User: An arginine stands among leucines and methionines on a helix of my target, the mitochondrial-like 39S ribosomal protein L53 from Comatulida. What does a nanobody need to fit this surface?

The target sequence, possibly a single domain, is: MARSIIVKGTTLKFVKSIQVHFCPWQDDVHSARLFLMYMSSKSMLETNPNCAVTGVVKNNRSQPTIHIGFEDGKQLLFKSSNLTLHEMLKKLVSWTDEREKKEEASS

The starting nanobody is: EVKLVESGGGLVQPGGSLRLSCAASGSLSSLQMVGWYRQTPGKQRDLVADIMSRFPGGYGDSVKGRFTISRDNTKNTVYLQMNSLKPEDTAVYYCYGVDENIRYYWGQGTQVTVSS

Co-folded model of the target and the binder:
């Protein structure tokens, strides 16, 4: 079980949607459930109130996945069985930072 | 800050029932995930059950259908109803909570022993 460590700069700016798919009976779902909980938090919703964050419960022992859709149409997929919350947040931050730099360059 | 204190453990015969309680000293509603783990000596902690505020929680395979988790925010208490107890349910049961900033809170544990 990965320890939950948040990452400075985490934001839902530029993110249209997040879907977290998991089977509650699987041992490898803890990081996915933590991700879902954190992305649904008040502080995260305040970074983009229009971002849709949903949990999709599976009853088929499927491995957990996290689907992140950006406003520009690009998607990020985590197969979270072996990923910690920290690792996934760092990757998300790298993608939002990239888009922040592009937005700043075009102004 | 939330402090968690378990109660309700004890000795029970196989097939019996117990209800564990976990009292919170702060607001239980500030915890987005609450639940129970159990620890058998020499083994890793097992997830028993948990509840998430806005999303489905779950039960471990070994307790599904026998245990029921619930929370009462007005009493600041989480309950674990344990029915059809088996010797393999013998463990120290820990209440836990996780707040929206992913900080963990643990109780001290309560012993459950299932033996004839």
């Amino acid at each position: 079980m990965a320890r939950s460590i948040i990452v400075k700069g985490t934001t839902l700016k530029f993110v249209k949607s997040i879907q977290v798919h998991f089977c509650p009976w699987q041992d490898d779902v803890h990081s996915a459930r933590l991700f879902l909980m954190y992305m649904s938090s008040k502080s995260m919703l305040e970074t983009n109130p229009n971002c849709a964050v949903t949990g999709v419960v599976k009853n088929n022992r499927s491995q957990p996945t996290i689907h992140i859709g950006f406003e520009d149409g690009k998607q990020l997929l985590f197969k979270s069985s072996n990923l910690t919350l920290h690792e996934m947040l760092k990757k998300l931050v790298s993608w939002t930072d990239e888009r922040e730099k592009k937005e700043e360059a075009s102004s | 800050e939330v402090k968690l204190v378990e109660s309700g453990g004890g000795l029970v015969q196989p097939g019996g029932s117990l209800r564990l309680s976990c009292a919170a000293s702060g607001s239980l509603s500030s915890l987005q995930m609450v639940g129970w783990y159990r620890q058998t000596p020499g083994k890793q902690r097992d997830l028993v059950a948990d509840i998430m505020s806005r999303f489905p929680g779950g039960y471990g395979d070994s307790v599904k259908g026998r245990f029921t988790i619930s929370r009462d925010n007005t009493k600041n208490t989480v309950y674990l109803q344990m029915n059809s107890l088996k010797p393999e349910d013998t463990a120290v049961y820990y209440c836990y909570g996780v707040d929206e900033n992913i900080r963990y809170y643990w109780g001290q544990g309560t012993q459950v022993t299932v033996s004839s």

Expert: We can compare each mutant with the baseline, meaning the best design so far, numbering each chain sequentially rather than by an antibody scheme. Every structure and binding outcome here is computed, not measured.

User: What do Q32G, M52I, G58F and I102L do together?

Expert: Computed binding goes up sharply, and this mutant becomes the baseline. The starting nanobody has no reliable placement on the target. Now its CDR2 places Ile52 against target Arg33, Leu36 and Met37, and Phe58 against target Phe22, Pro24 and Val57. In CDR3, Leu102 meets target Ile5 and Leu85, while Gly32 in CDR1 grazes target Met37. Burying these largely nonpolar surfaces probably helps, though no single substitution can take the credit.

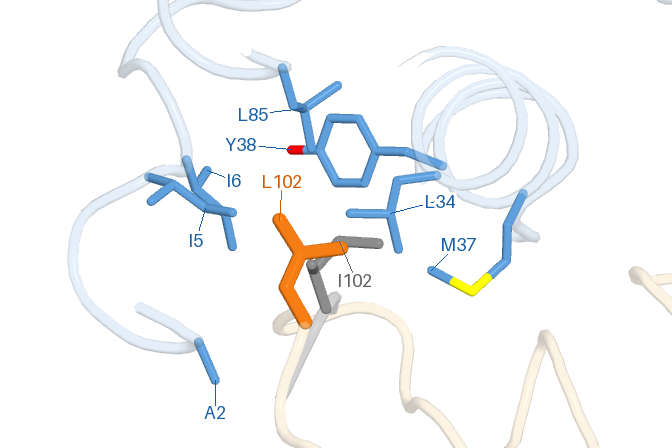
The I102L site is shown with the old side chain in gray, the new one in orange and target residues, including Ile5 and Leu85, in blue. These views use one predicted model apiece and draw its polar contacts as dashes; the discussion ignores those that don't recur across predictions.

User: What about M33L?

Expert: Predicted affinity is lower, so the baseline stays. Binder Met33 rests against target Arg33, Leu34 and Met37, whereas leucine only brushes Arg33 and Met37. Binder Glu100 also loses its hydrogen bond to target Ser43. The shorter, branched side chain may reach the helix less well in this setting.

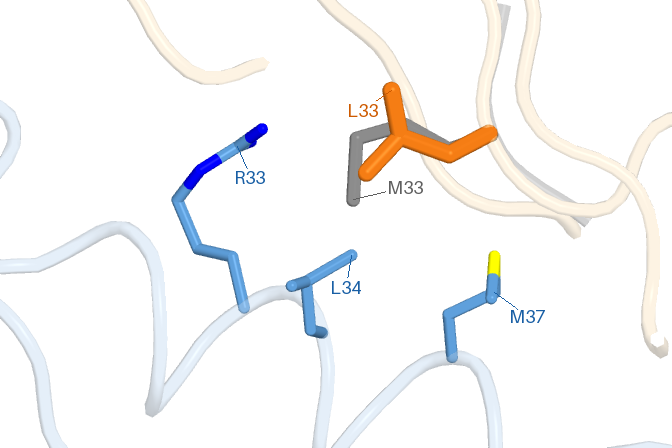
M33L is shown beside target Arg33, Leu34 and Met37.

User: And M33L with V98A and Y104E?

Expert: This combination is predicted to improve binding, and all three are kept. Binder Leu33 now makes the contacts methionine did. Binder Ala98 lightly touches target Leu34 and Met37, where valine pressed on Met37. Binder Glu104 retains tyrosine's hydrogen bond to target His30, without the packing.

Elsewhere, binder Tyr37 gains a hydrogen bond to His30, bonds to target Trp25 and Ser43 disappear, and binder Asp46 approaches the similarly charged target Asp27. Since M33L alone fares worse, one or both accompanying substitutions probably change how the helix is seated.

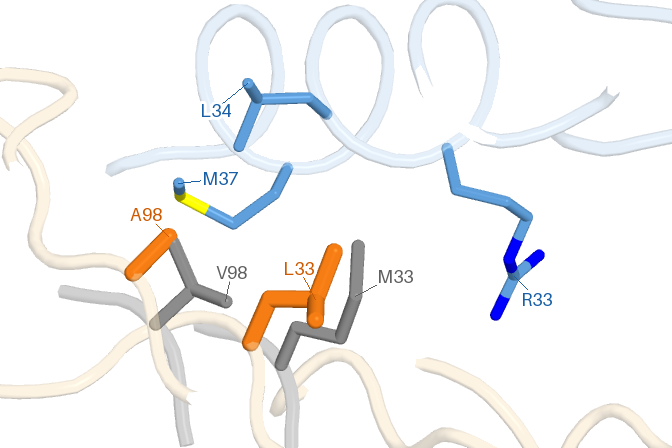
M33L and V98A appear with target Arg33, Leu34 and Met37.

User: How does a mutant with L33Q, Y96P, D99I and L102M fare?

Expert: Computed binding goes down steeply, and it is set aside. In the baseline, binder Leu33 and Leu102 cover nonpolar patches, Tyr96 hydrogen-bonds to target His30, and Asp99 grazes target Met37. The mutant has no dependable pose. Polar glutamine or a backbone-distorting proline could be responsible, but their effects cannot be separated.

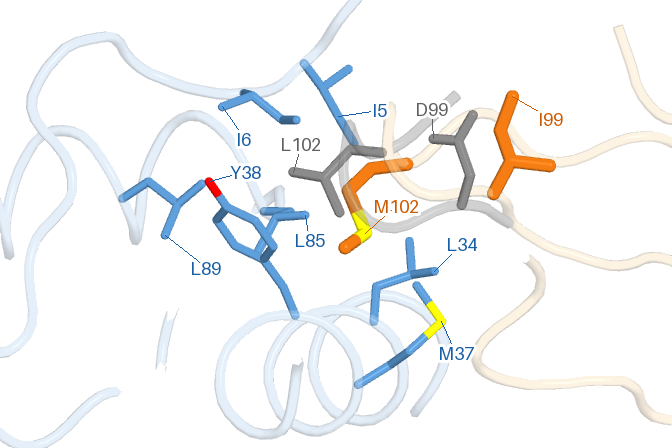
L102M and D99I are shown with target residues including Ile5, Met37, Tyr38 and Leu85.

User: What happens with S53T, R54N and G57P?

Expert: Predicted affinity is higher, making this the baseline. Binder Arg54 only skims target Ser40, Leu45 and Val53, and its replacement has no persistent contact. Binder positions 53 and 57 have none before or after. The contacts do not explain the gain, although proline might stiffen CDR2 in a useful shape.

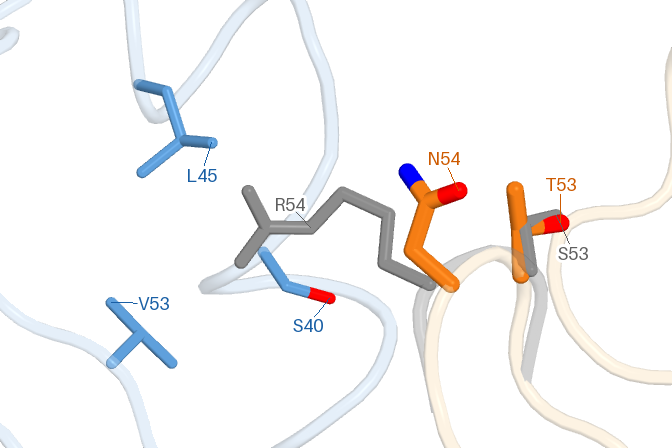
R54N and S53T are drawn with target Ser40, Leu45 and Val53.

User: And P56S, F58N and N101E?

Expert: They are predicted to impair binding greatly, and none is kept. Binder Asn58 still meets target Arg33 but gives up phenylalanine's contacts with Phe22, Pro24 and Val57. Binder Asp61 loses its backbone hydrogen bond to target Pro24. Binder Ser56 lacks proline's faint touch on Arg33, while position 101 still grazes target Ile6. A small amide probably replaces the aromatic ring poorly, though the other substitutions may contribute.

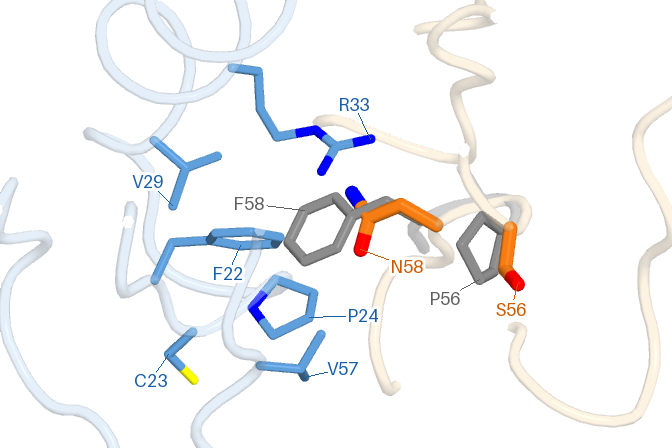
F58N and P56S appear with target residues including Phe22, Pro24, Arg33 and Val57.

User: What comes of D50P, I52F and F58M?

Expert: Predicted affinity is far lower, leaving the baseline unchanged. All three original binder residues meet target Arg33, Asp50 through a salt bridge and Ile52 and Phe58 through packing. The mutant cannot be placed with confidence. Removing the charge while reshaping its neighbours plausibly dismantles the arginine's niche.

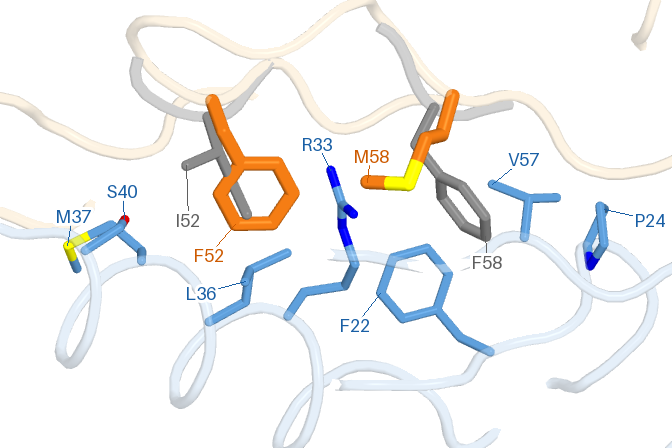
F58M and I52F are laid onto the earlier design's pose, near target Phe22, Arg33, Leu36 and Met37.

User: What does D50G do alone?

Expert: Computed binding goes down a long way, so aspartate stays. Glycine loses the salt bridge to target Arg33 and makes no lasting contact. Binder Leu33 also parts from target Leu34, and binder Asp61 from target Pro24. A new hydrogen bond from binder Tyr37 to Arg33 does not compensate, suggesting that the charge pair helps position the wider interface.

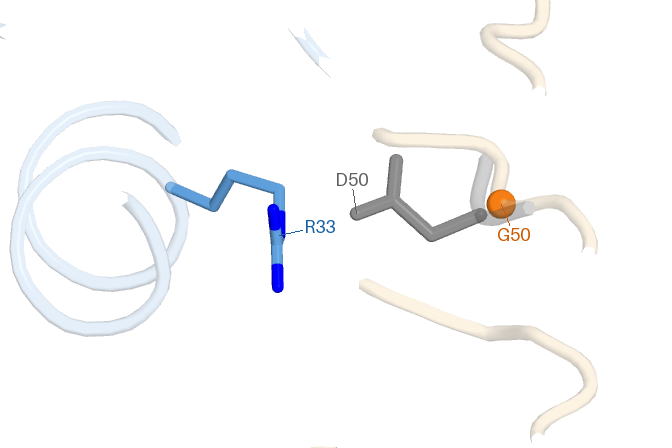
D50G is shown beside target Arg33.

User: How about L102P?

Expert: It is predicted to improve binding and joins the baseline. Leucine contacts target Ile5, Ile6, Tyr38 and Leu85. Proline keeps only Ile5 and Tyr38, but a hydrogen bond forms between its backbone and that of Ile5. Binder Asn101 gains a hydrogen bond to target Ser4, and binder Glu104 settles against target Ile5 and Leu34. Proline's ring may hold CDR3 in a shape that pairs with the target's N-terminal stretch.

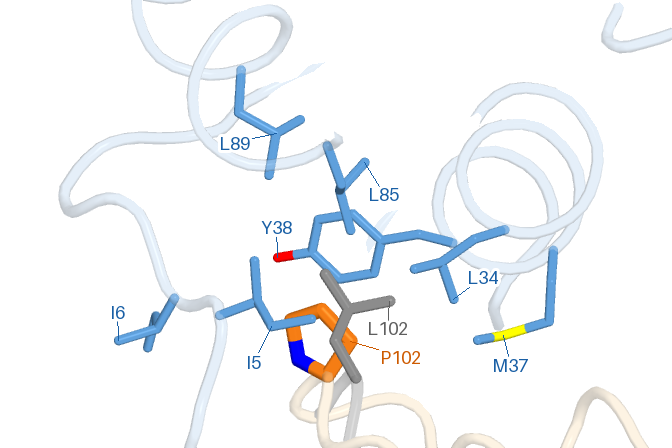
L102P appears with target residues including Ile5, Ile6, Tyr38 and Leu85.

User: And D99I by itself?

Expert: Predicted affinity is much lower, and Asp99 is retained. Either side chain only grazes target Met37, so direct contact explains little. Elsewhere, binder Phe55 loses target Thr54, and hydrogen bonds vanish from binder Asp61 to target Trp25 and from binder Glu100 to the target's Lys42 backbone, although binder Leu33 gains contact with target Arg33. Aspartate may support the loop's shape.

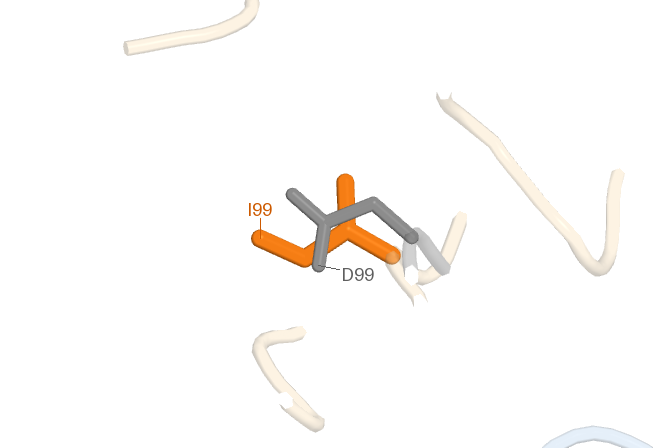
D99I is shown with no target residue close enough to draw.

User: What is the effect of F55L?

Expert: Computed binding goes down markedly, so the baseline keeps phenylalanine. Its ring spans target Leu36, Ser40 and Thr54, while leucine reaches only Leu36. Binder Glu100 also loses its bond to target Lys42. Being hydrophobic seems insufficient here without the breadth to bridge helix and strand.

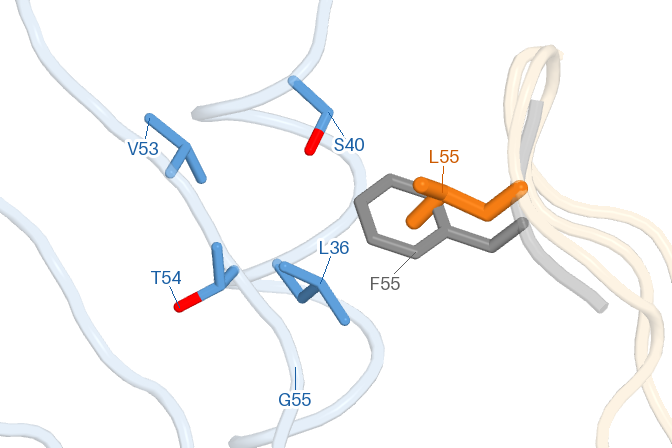
F55L is drawn with target residues including Leu36, Ser40 and Thr54.

User: What about N54R, N101S and P102L?

Expert: This mutant is predicted to impair binding and is dropped. Binder Leu102 regains target Ile6 and Leu85 but loses the backbone bond to Ile5. Binder Ser101 brushes target Ile6 instead of bonding to Ser4, and binder Arg54 skims target Leu45. Binder Arg103 and Glu104 also lose packing on target Ser4 and Ile5, respectively. Pairing with this stretch appears to outweigh extra nonpolar contact.

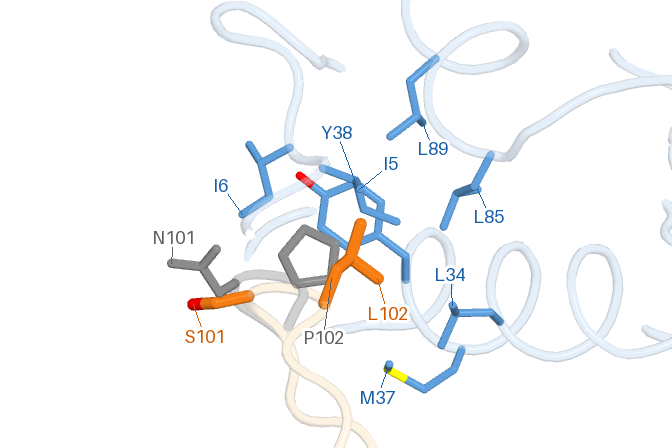
P102L and N101S appear with target residues including Ile5, Ile6, Tyr38 and Leu85.

User: How do G32R, F58I and Y96F fare?

Expert: Predicted affinity is far lower, and the baseline stands. Binder Arg32 adds hydrogen bonds to target Ser40 and the Met37 backbone, where glycine made only slight contact. Binder Phe96 lies against target His30 as tyrosine did. However, binder Ile58 keeps only target Phe22 and Arg33, losing Pro24 and Val57, and binder Asp61 detaches from Pro24. The missing ring is a plausible cause, though it is not isolated.

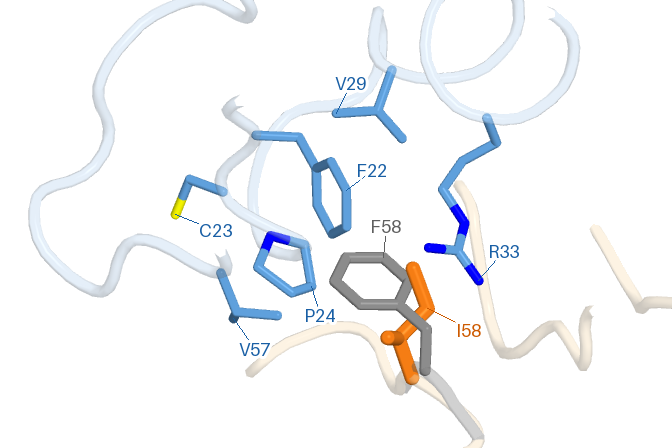
F58I is shown with target residues including Phe22, Pro24, Arg33 and Val57.

User: And L33W, I52T and F58E?

Expert: Computed binding goes down heavily, so none carries forward. The original binder residues cover the target's helix around Met37 and the patch around Phe22, whereas the mutant finds no convincing placement. Tryptophan may crowd the helix, while threonine and glutamate offer less nonpolar surface.

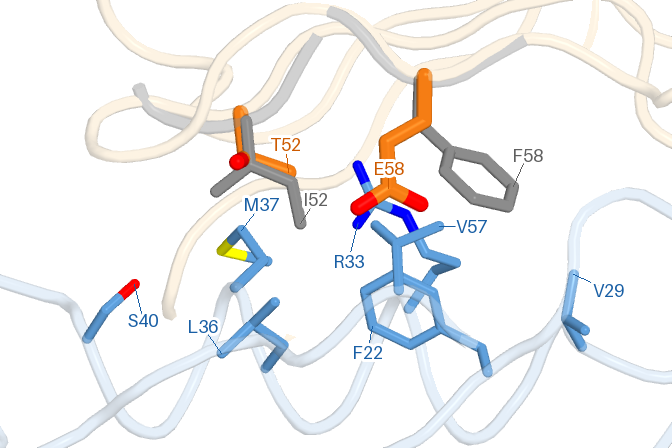
F58E and I52T are overlaid on the earlier design's pose, near target Phe22, Arg33, Leu36 and Met37.

User: What does D50Y do?

Expert: It is predicted to impair binding severely, and aspartate remains. Tyrosine cannot reproduce the salt bridge to target Arg33, and no reliable pose emerges. Both tiny glycine and bulky tyrosine fare badly here, which points to the lost charge as a shared cause.

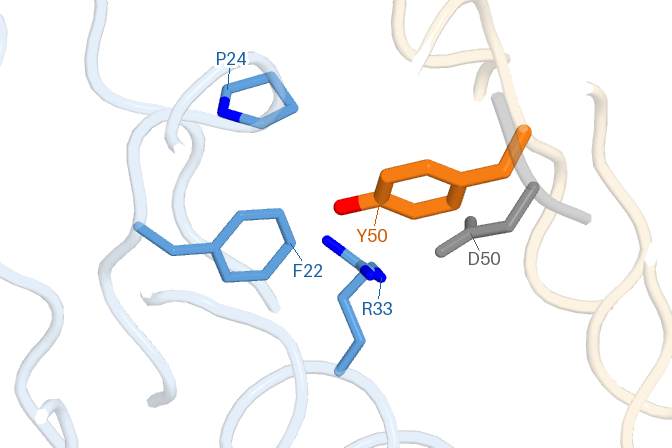
D50Y appears with target Phe22, Pro24 and Arg33.

User: What about L33I, F55L, F58H and N101K?

Expert: Predicted affinity is much lower, and the baseline holds. The original residues supply packing around target Met37, Leu36 and Phe22, plus the hydrogen bond to Ser4. The mutant's placement is too uncertain to compare contacts. F55L is unfavorable alone, but the others may add to the loss.

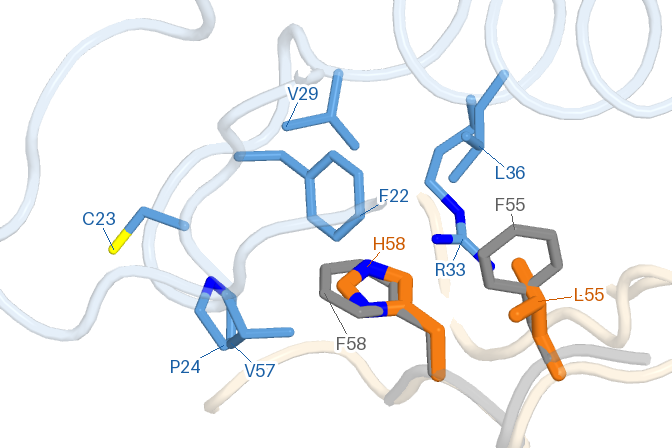
F58H and F55L are laid onto the earlier design's pose, near target Phe22, Pro24, Arg33 and Leu36.

User: Which design comes out best overall?

Expert: The baseline established by L102P does, with a confidently modelled interface and far higher predicted affinity than the start. It carries Q32G, M33L, M52I, S53T, R54N, G57P, G58F, V98A, I102P and Y104E.

Its sequence is: EVKLVESGGGLVQPGGSLRLSCAASGSLSSLGLVGWYRQTPGKQRDLVADIITNFPPFYGDSVKGRFTISRDNTKNTVYLQMNSLKPEDTAVYYCYGADENPREYWGQGTQVTVSS

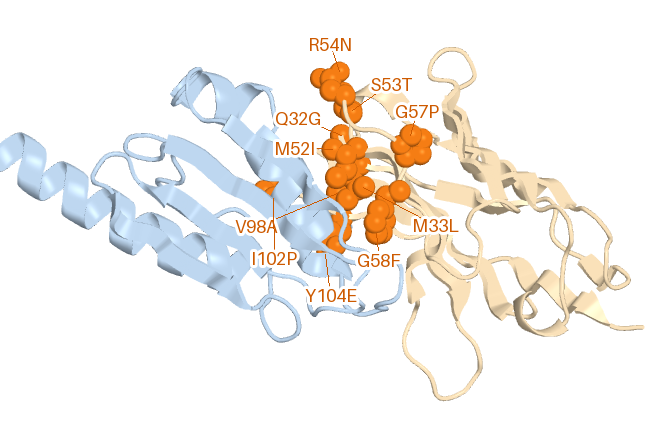
The whole complex shows the target in pale blue and the binder in pale orange, with side chains that differ from the start as orange spheres.

User: So what does this target want from a binder?

Expert: The predictions favor an aspartate at binder position 50 to pair with target Arg33, surrounded by nonpolar packing. Binder Leu33 and Ile52 cover the helix, Phe55 bridges target Leu36 and Thr54, and Phe58 covers target Phe22, Pro24 and Val57, though support for positions 52 and 58 comes only from combined substitutions. They also favor binder Pro102 and Asn101 along target Ile5 and Ser4, with binder Tyr37 and Glu104 offering hydrogen bonds to target His30.

They argue against removing the charge at binder position 50, replacing either phenylalanine with something smaller or polar, or assuming that a residue with little contact, such as binder Asp99, is free to change.